The target is a SnoaL-like domain-containing protein from the fungal group Massarineae. The site is largely hydrophobic, formed by helix and strand side chains, a glycine-rich loop and the C-terminal tail. The binder is a nanobody, numbered sequentially rather than by an antibody scheme. All structures and effects come from prediction, and no binding has been measured.

Target: MKLFPILSSTALFLSGVHAIAAGPSTREAITDTLLTFYRSLDLKSESLLRSTTTPDLVFDGTAFASIGVGAPDPMVGQDVIAPALIASLPMTTSHNLANLRVVFHLEGAKANVTAYVLAYHYKLLSEPAESTSNVYLMSNFVEGLARRESGVWKLERVRLEPFFQSGNLEVMGLGA

Starting nanobody: EVQLVESGGGLVQAGGSLRLSCVASGIDLGLLRTAWYRQPPGNERDWVATINFFFIKYADSVKGRFTVSRDNAKNTLYLQMNSLEPEDTATYYCWDGTNKIWGQGTLVTVSS

In silico complex, binder last:
Amino acid sequence: MKLFPILSSTALFLSGVHAIAAGPSTREAITDTLLTFYRSLDLKSESLLRSTTTPDLVFDGTAFASIGVGAPDPMVGQDVIAPALIASLPMTTSHNLANLRVVFHLEGAKANVTAYVLAYHYKLLSEPAESTSNVYLMSNFVEGLARRESGVWKLERVRLEPFFQSGNLEVMGLGA
Amino acid sequence: EVQLVESGGGLVQAGGSLRLSCVASGIDLGLLRTAWYRQPPGNERDWVATINFFFIKYADSVKGRFTVSRDNAKNTLYLQMNSLEPEDTATYYCWDGTNKIWGQGTLVTVSS
């Protein structure tokens, strides 16, 4: 098989290029945790969200006050946050992450994972009319604080910082 | 038994401040949309502000003067009202959009 050329281009050269063990690196595992957290919101899966977060999770969206809407105080506790966050996004959503970075803490058991998030929110009508009024777009920075818990990286804190918003805020259920 | 109980209403001079509280029992206000409404004498209920998981939105007539907050540990919704005007005179109600439950209301009277 030609993998022997990778292994064997080379017995000397490929032995100088060590075979990579299967499985994700720690960086990949941490970024996968943040990606899965957002995937859970798009799938509306509370169980998947819980699998990426710690029981003492803190969710901090207070920086949204900077874009002309008020923002609630931070929420504390996975048992409160997980069902509430899922229930708050009943519309179709697509969270798109870019610019992922991981910065490890000196002690080795925690890391910050950050990304840019472009979040589309689409409220489908039962009849396909006025579809352009059905969209709300939020662009924000996310900072996750991840900790290793029984061999799995989980988020103990999620903080959002907005860049901009666009579209119809009523899609988010804020009308009277 | 699900209940919402407002308190903190009273008589205040124009330019003054009041803080209203809405204490919930039998429901978790933090899970869903909750709101303040007011009913001026002889008029329909008007929306004042809504808070959900992500955002707080205010009616234009109160923006910058009123602040909504929520204490999830106490299951309590607050309305801080500053720079009160006689036009703010109303019975203030808290509302739970999930269970469709109103409180009994608390009267605010703003005198000239």
């Amino acid at each position: 098989m030609k993998l022997f050329p990778i292994l064997s281009s080379t017995a000397l050269f490929l032995s100088g290029v060590h075979a990579i063990a299967a499985g994700p690196s720690t960086r990949e595992a941490i970024t996968d945790t943040l990606l899965t957290f957002y995937r859970s919101l798009d799938l509306k899966s509370e169980s998947l969200l819980r699998s990426t977060t710690t029981p003492d999770l803190v969710f901090d969206g207070t920086a949204f006050a900077s874009i002309g809407v008020g923002a609630p105080d931070p929420m504390v506790g996975q048992d409160v946050i997980a069902p509430a966050l899922i229930a708050s996004l009943p519309m179709t959503t697509s969270h798109n992450l870019a610019n992922l970075r991981v910065v490890f803490h000196l002690e080795g058991a925690k890391a910050n994972v950050t990304a840019y998030v472009l979040a589309y929110h689409y409220k489908l009508l039962s009849e396909p009319a006025e579809s352009t009024s059905n969209v709300y777009l939020m662009s924000n920075f996310v900072e996750g604080l991840a900790r290793r818990e029984s061999g799995v990286w989980k988020l103990e804190r999620v903080r959002l910082e907005p860049f901009f918003q666009s579209g119809n805020l009523e899609v988010m259920g804020l009308g009277a | 038994e699900v209940q919402l109980v407002e308190s903190g209403g009273g008589l205040v001079q124009a330019g003054g401040s009041l803080r209203l509280s809405c204490v919930a029992s039998g429901i978790d206000l933090g899970l869903l949309r909750t709101a303040w409404y007011r009913q001026p004498p002889g008029n329909e209920r008007d929306w004042v502000a809504t808070i959900n998981f992500f955002f707080i939105k205010y009616a234009d007539s109160v923006k910058g003067r009123f602040t909504v907050s929520r204490d999830n540990a106490k299951n309590t919704l607050y309305l801080q009202m500053n720079s009160l005007e006689p036009e703010d005179t109303a019975t203030y109600y808290c509302w739970d959009g999930t269970n469709k439950i109103w409180g009994q209301g608390t009267l605010v009277t703003v005198s000239s």

The starting design, the first lead, engages mainly through CDR2, which presents three consecutive phenylalanines at positions 53 to 55.

The first candidate is K57L. Binder Lys57 forms a salt bridge with target Glu170 and rests against Leu174. The variant is predicted to be the weaker binder. It has no reliable pose, but leucine cannot form the salt bridge, which may explain the loss.

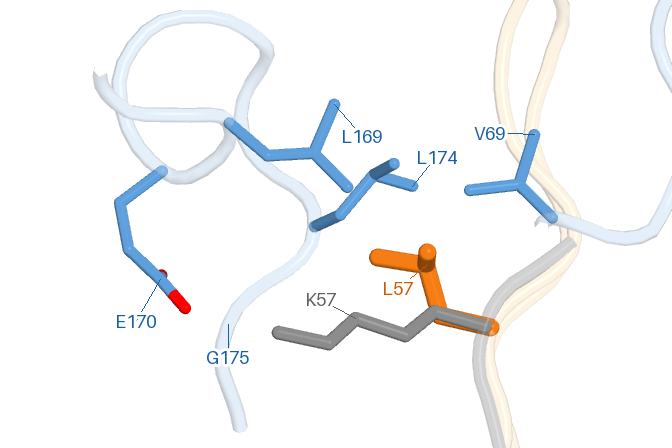
K57L laid onto the earlier pose near target Leu169, Glu170 and Leu174, with the old side chain gray, the new one orange and target residues blue. These views use one predicted model apiece and draw its polar contacts as dashes; the text follows the consensus of the predictions, so the two can differ.

F53M replaces a ring surrounded by target Phe59, Met75, Ile81, Ala84, Leu85 and Ser88. Predicted outcome: a large loss of affinity. The complex becomes uncertain, suggesting that a thin, flexible chain cannot stand in for the broad ring.

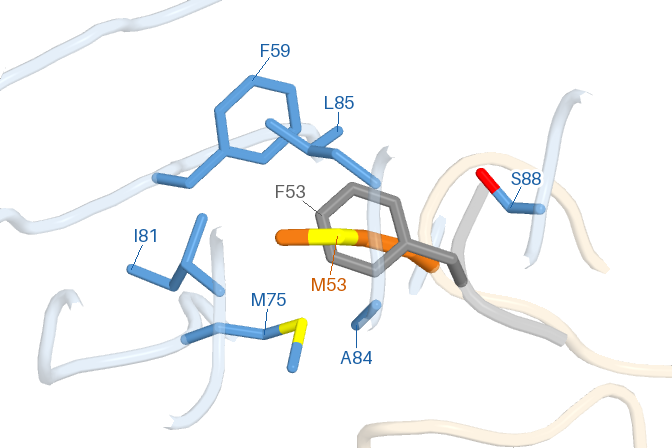
F53M with target Phe59, Met75, Ile81 and Leu85.

L31I and I51W come together. Leu31, in CDR1, lies against target Pro83 and Ala84, and Ile51 against Pro72. In prediction, the candidate underperforms the current lead. With no dependable pose, neither mutation can be singled out.

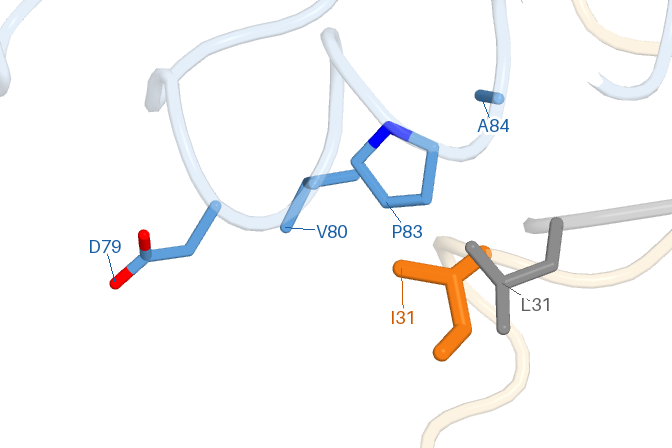
L31I with target Val80, Pro83 and Ala84.

L31W with F53H changes the contact with target Pro83 and Ala84 along with the ring beside Phe59 and Leu85. This one is probably far looser than the current lead. Its placement is unresolved, though polar histidine plausibly suits that hydrophobic pocket poorly.

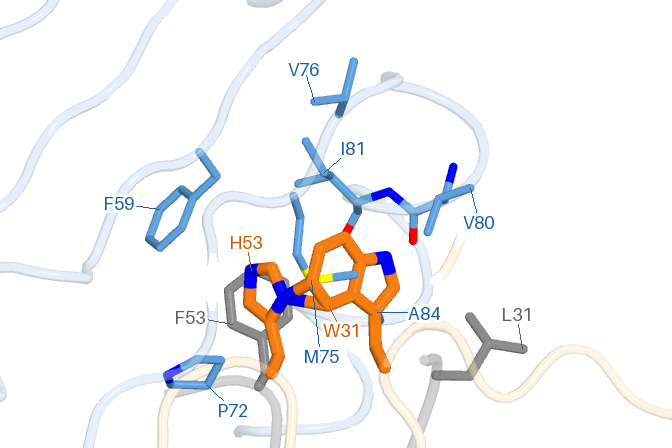
F53H and L31W laid onto the earlier pose, with target Phe59, Met75, Ile81 and Ala84.

Next are I56L and K57V. Ile56 lies along target Gly70, Ala71 and Pro72, making a backbone hydrogen bond to Gly70, while Lys57 pairs with Glu170. The variant is expected to bind more weakly. No trustworthy pose emerges; the missing charge could account for this without any help from Leu56.

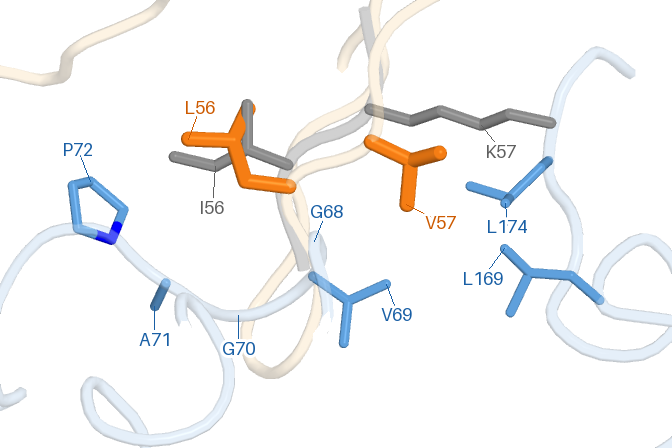
I56L and K57V with target Gly70, Ala71, Pro72 and Leu174.

F54S with K57G removes that same lysine and a ring touching target Phe59, Leu85, Ser88, Leu89 and Met172. Predicted outcome: a large loss of affinity. The binder cannot be placed with confidence. The drop exceeds those of the other Lys57 replacements, hinting at a cost for stripping away the ring, though glycine may also loosen the loop.

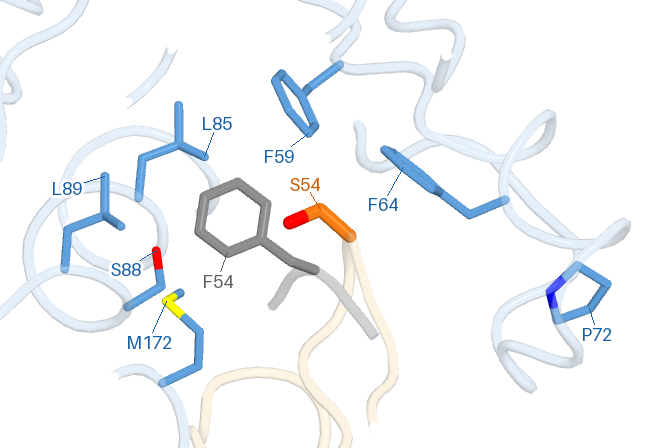
F54S with target Phe59, Leu85, Leu89 and Met172.

I51M alters a residue whose only target partner is Pro72. As modelled, it underperforms the current lead. The pose is unreliable, and so small a contact offers little explanation.

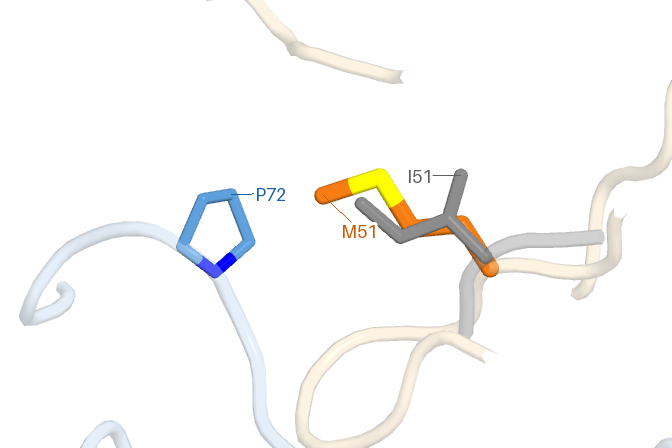
I51M with target Pro72.

F55M replaces the ring that sits among target Phe64, Val69, Tyr136, Met138, Leu169, Met172 and Leu174. It is probably far tighter than the current lead, and takes its place. Met55 keeps only Val69, Tyr136, Met138 and Leu174, but its neighbors shift: binder Phe54 leaves Leu85 and reaches Gly61, Asn52 trades packing on Leu174 for Ser88, and Arg33 meets Gly173. A flexible side chain may let the whole loop seat better.

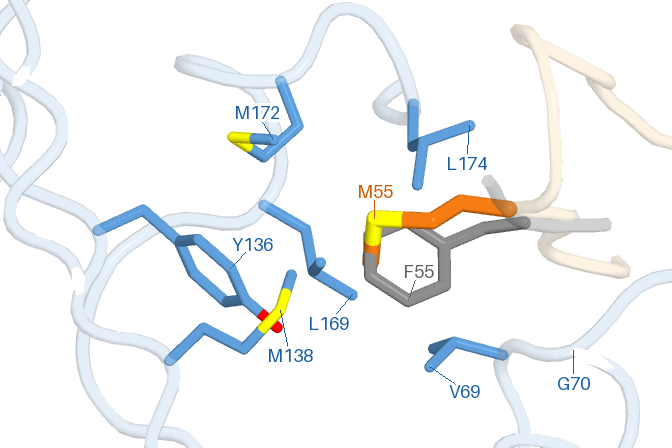
F55M with target Val69, Tyr136, Met138 and Leu174.

F53Q and F54Y are made on this new lead. Phe53 occupies its pocket by target Ile81 and Leu85; Phe54 now touches Phe59, Gly61, Phe64, Met138 and Leu160, with a backbone hydrogen bond to Ala71. The variant is predicted to be much the weaker binder. Its pose is uncertain. Both mutations bring polar groups into hydrophobic surroundings, and either could be responsible.

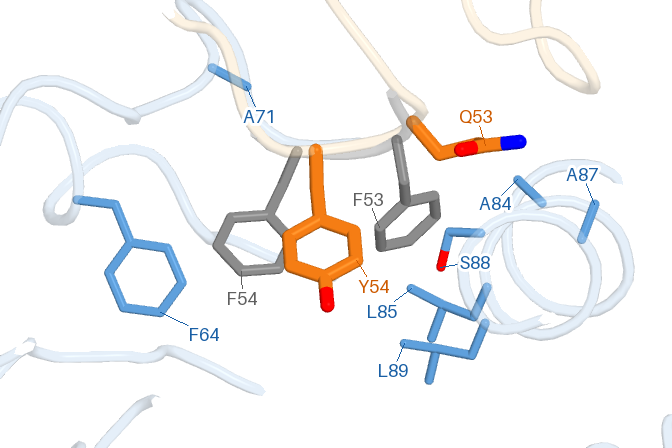
F53Q and F54Y with target Phe64, Ala71, Leu85 and Ser88.

I51W returns, paired with F53L. Ile51 now only grazes target Ala71 and Leu174, while Phe53 fills its usual pocket. Predicted outcome: a large loss of affinity. No convincing complex forms. Trp51 confounds the comparison, but the result fits a need for phenylalanine's shape at 53, beyond hydrophobicity alone.

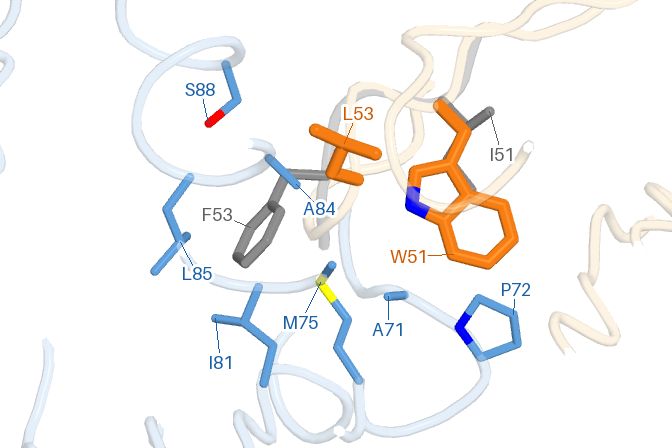
I51W and F53L with target Pro72, Met75, Ile81 and Leu85.

The next candidate combines I56V and G97K. Ile56 touches target Gly70 and Ala71, its backbone now bonded to Val69; Gly97, in CDR3, has no stable contact. It is computed to outperform the current lead, and both mutations carry forward. Val56 keeps the backbone bond and Ala71, while Lys97 hydrogen-bonds to the backbone of Gly173 and Gly175. Binder Thr50 and Asn52 gain bonds to the backbone of Leu174 and Ser88, respectively. Anchoring the tail is a plausible benefit, although the two mutations are not separated.

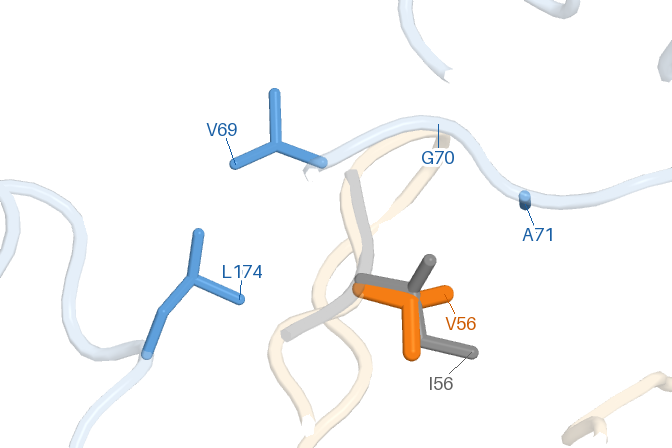
I56V with target Val69, Gly70 and Ala71.

V56M lengthens the residue that touches target Ala71 and bonds to Val69. It is probably far looser than the current lead. Met56 retains both and adds Gly70, while binder Phe53 loses Ser88. These small changes hardly explain the drop; a compact, β-branched residue may better support the backbone pairing.

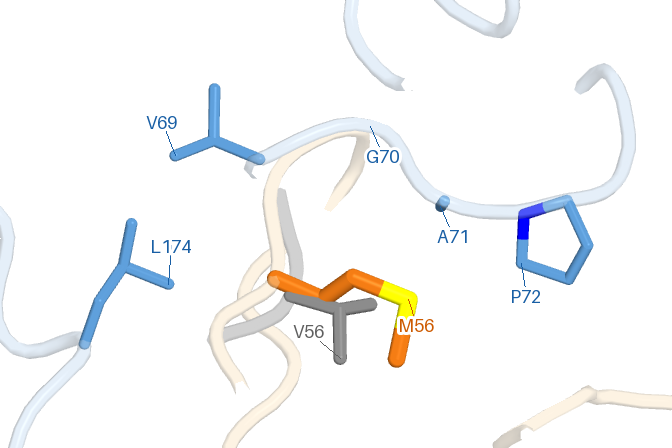
V56M with target Val69, Gly70 and Ala71.

N52V replaces an asparagine that touches target Ser88 and hydrogen-bonds to the backbone of Ser88 and Met172. The variant is predicted to be the stronger binder and becomes the current lead. Val52 gives up those bonds and nestles against Ser88 and Leu174. Binder Arg33 reaches Pro90 and Val56 reaches Gly70, though Thr50 loses its bond to Leu174. Nonpolar packing seems worth more here than polar bonds that must compete with water.

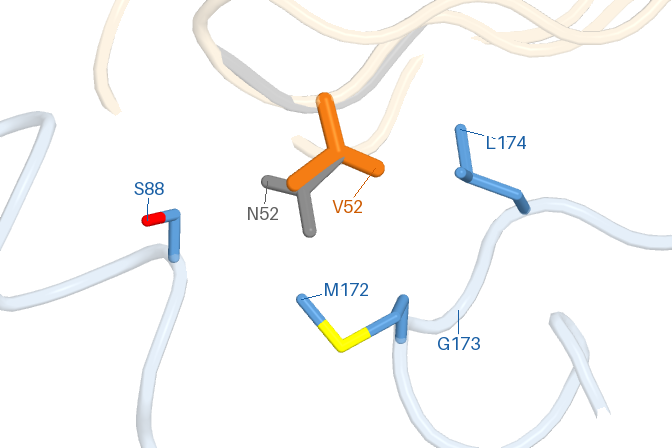
N52V with target Ser88, Met172 and Leu174.

G30W and T98D follow. Gly30 just brushes target Ala84, and Thr98 makes no lasting contact. Predicted outcome: a gain of affinity, so both mutations are kept. Trp30 covers Val80 and Ala84, and binder Leu31 picks up Ala84 while Asn72 loses Val80. Asp98 still has no steady partner. Covering the helix with an indole is the likelier cause, but it is not tested alone.

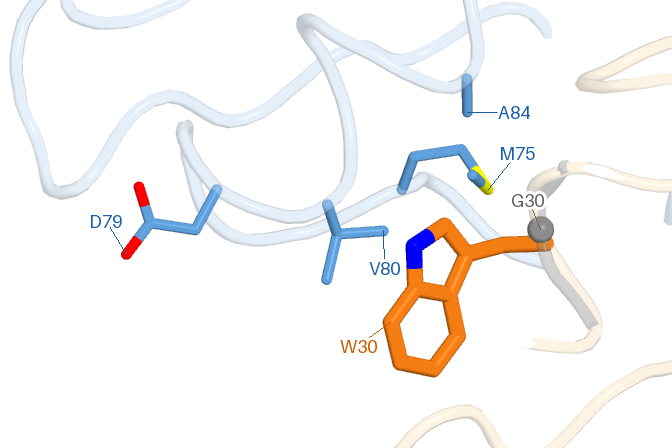
G30W with target Val80 and Ala84.

L31P is paired with M55L. Leu31 rests on target Pro83 and Ala84, and Met55 on Val69, Tyr136, Met138 and Leu174. In prediction, the candidate underperforms the current lead. Pro31 only skims the helix, and Leu55 misses Tyr136. Binder Trp30 also loses Ala84, and Trp47 its bond to Gly175. Reduced reach at either position could be the cause.

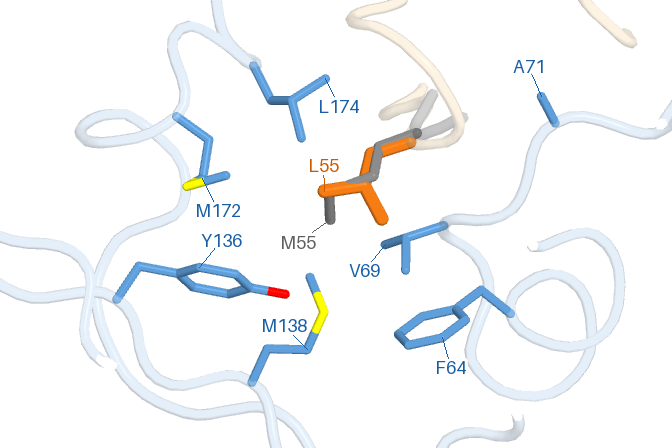
M55L with target Val69, Tyr136, Met138 and Leu174.

L31V with M55F revisits the same residues, one on the target's Pro83–Ala84 patch and the other beside Tyr136. It is probably looser than the current lead. Val31 keeps only Pro83, and Phe55 exchanges Tyr136 for Met172. Binder Trp47 again loses its bond to Gly175, while Thr50 regains one to Leu174. This agrees with the earlier preference for methionine, though the shorter Val31 may contribute.

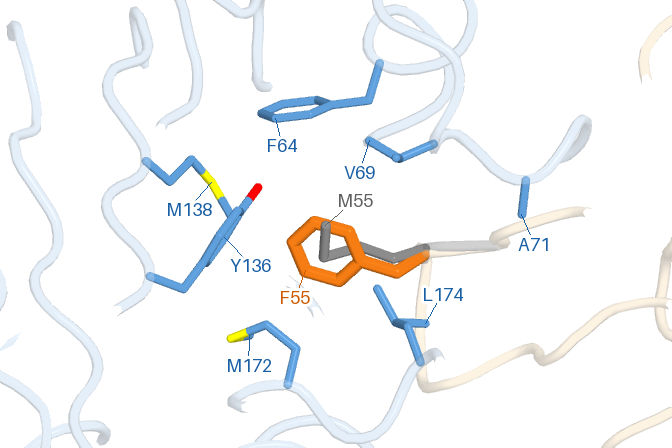
M55F with target Val69, Tyr136, Met138 and Met172.

W30F and V56F change the residue over target Val80 and Ala84 and the one lying on Gly70 and bonded to Val69. The variant is expected to bind more weakly. Phe30 keeps both partners; Phe56 keeps the backbone bond but moves onto Ala71 and Pro72. Elsewhere, binder Leu31 loses Ala84, Phe54 loses Met138, and Lys97 loses its bond to Gly173. Bulk at 56 may disturb the fit, but the smaller ring at 30 is not excluded.

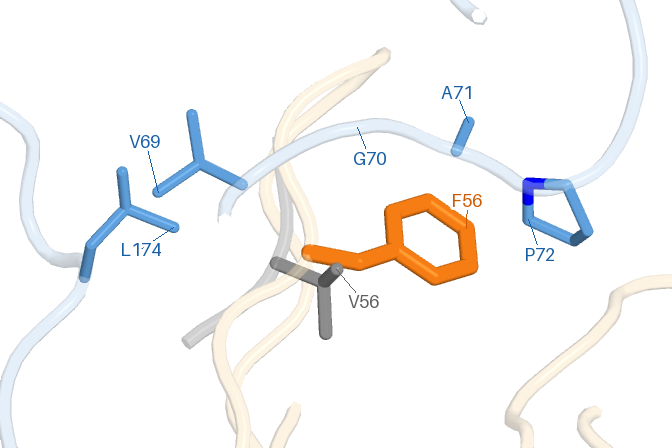
V56F with target Gly70, Ala71 and Pro72.

F54L replaces the ring touching target Phe59, Gly61, Phe64, Met138 and Leu160. Predicted outcome: a loss of affinity. Leu54 preserves the backbone bond to Ala71 but packs only against Phe59 and Met75. Binder Met55 loses Met138, Trp30 loses Ala84, and Trp47 loses its bond to Gly175. Leucine appears too small to fill this pocket.

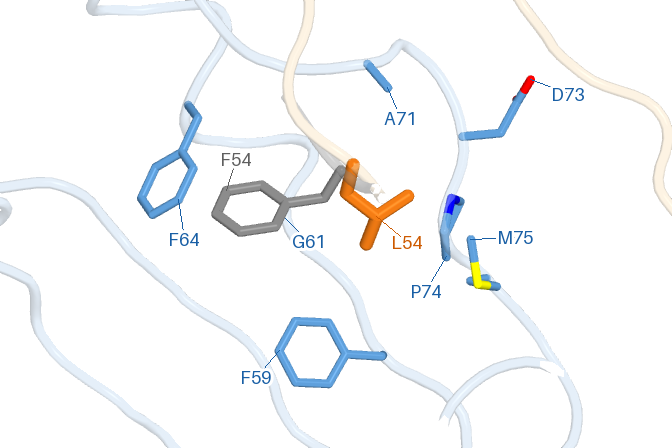
F54L with target Phe59, Phe64, Ala71 and Met75.

The best design overall carries G30W, N52V, F55M, I56V, G97K and T98D. It has a confidently modelled interface and is predicted to bind far better than the start.

Final nanobody: EVQLVESGGGLVQAGGSLRLSCVASGIDLWLLRTAWYRQPPGNERDWVATIVFFMVKYADSVKGRFTVSRDNAKNTLYLQMNSLEPEDTATYYCWDKDNKIWGQGTLVTVSS

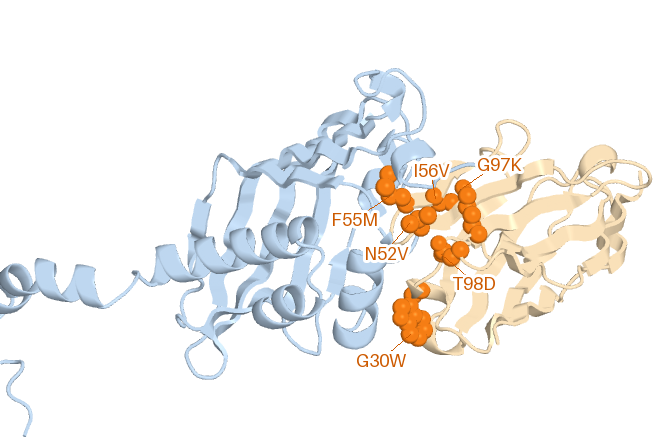
The final complex, with the target pale blue, the binder pale orange and side chains that differ from the start as orange spheres.

Against this target, the predictions favor a hydrophobic CDR2 with closely matched shapes. Phe53 fills the pocket by target Met75, Ile81 and Leu85, and Phe54 the one by Phe64, Met138 and Leu160. Position 55 prefers flexible methionine reaching Tyr136. Compact valines suit position 52, against Ser88 and Leu174, and position 56, where the backbone pairs with Val69.

Around this core, the favored design covers the Val80–Ala84 helix with Trp30 and Leu31 and bonds to the tail's backbone through Trp47, Thr50 and Lys97, although the choices at 30, 31 and 97 are never tested singly. Ile51 and Lys57 are best retained, even though the lysine ends up against target Leu169 and Leu174 without its original salt bridge. The predictions argue against smaller or more polar replacements at 53 and 54, a return to phenylalanine at 55, and long or bulky side chains at 56.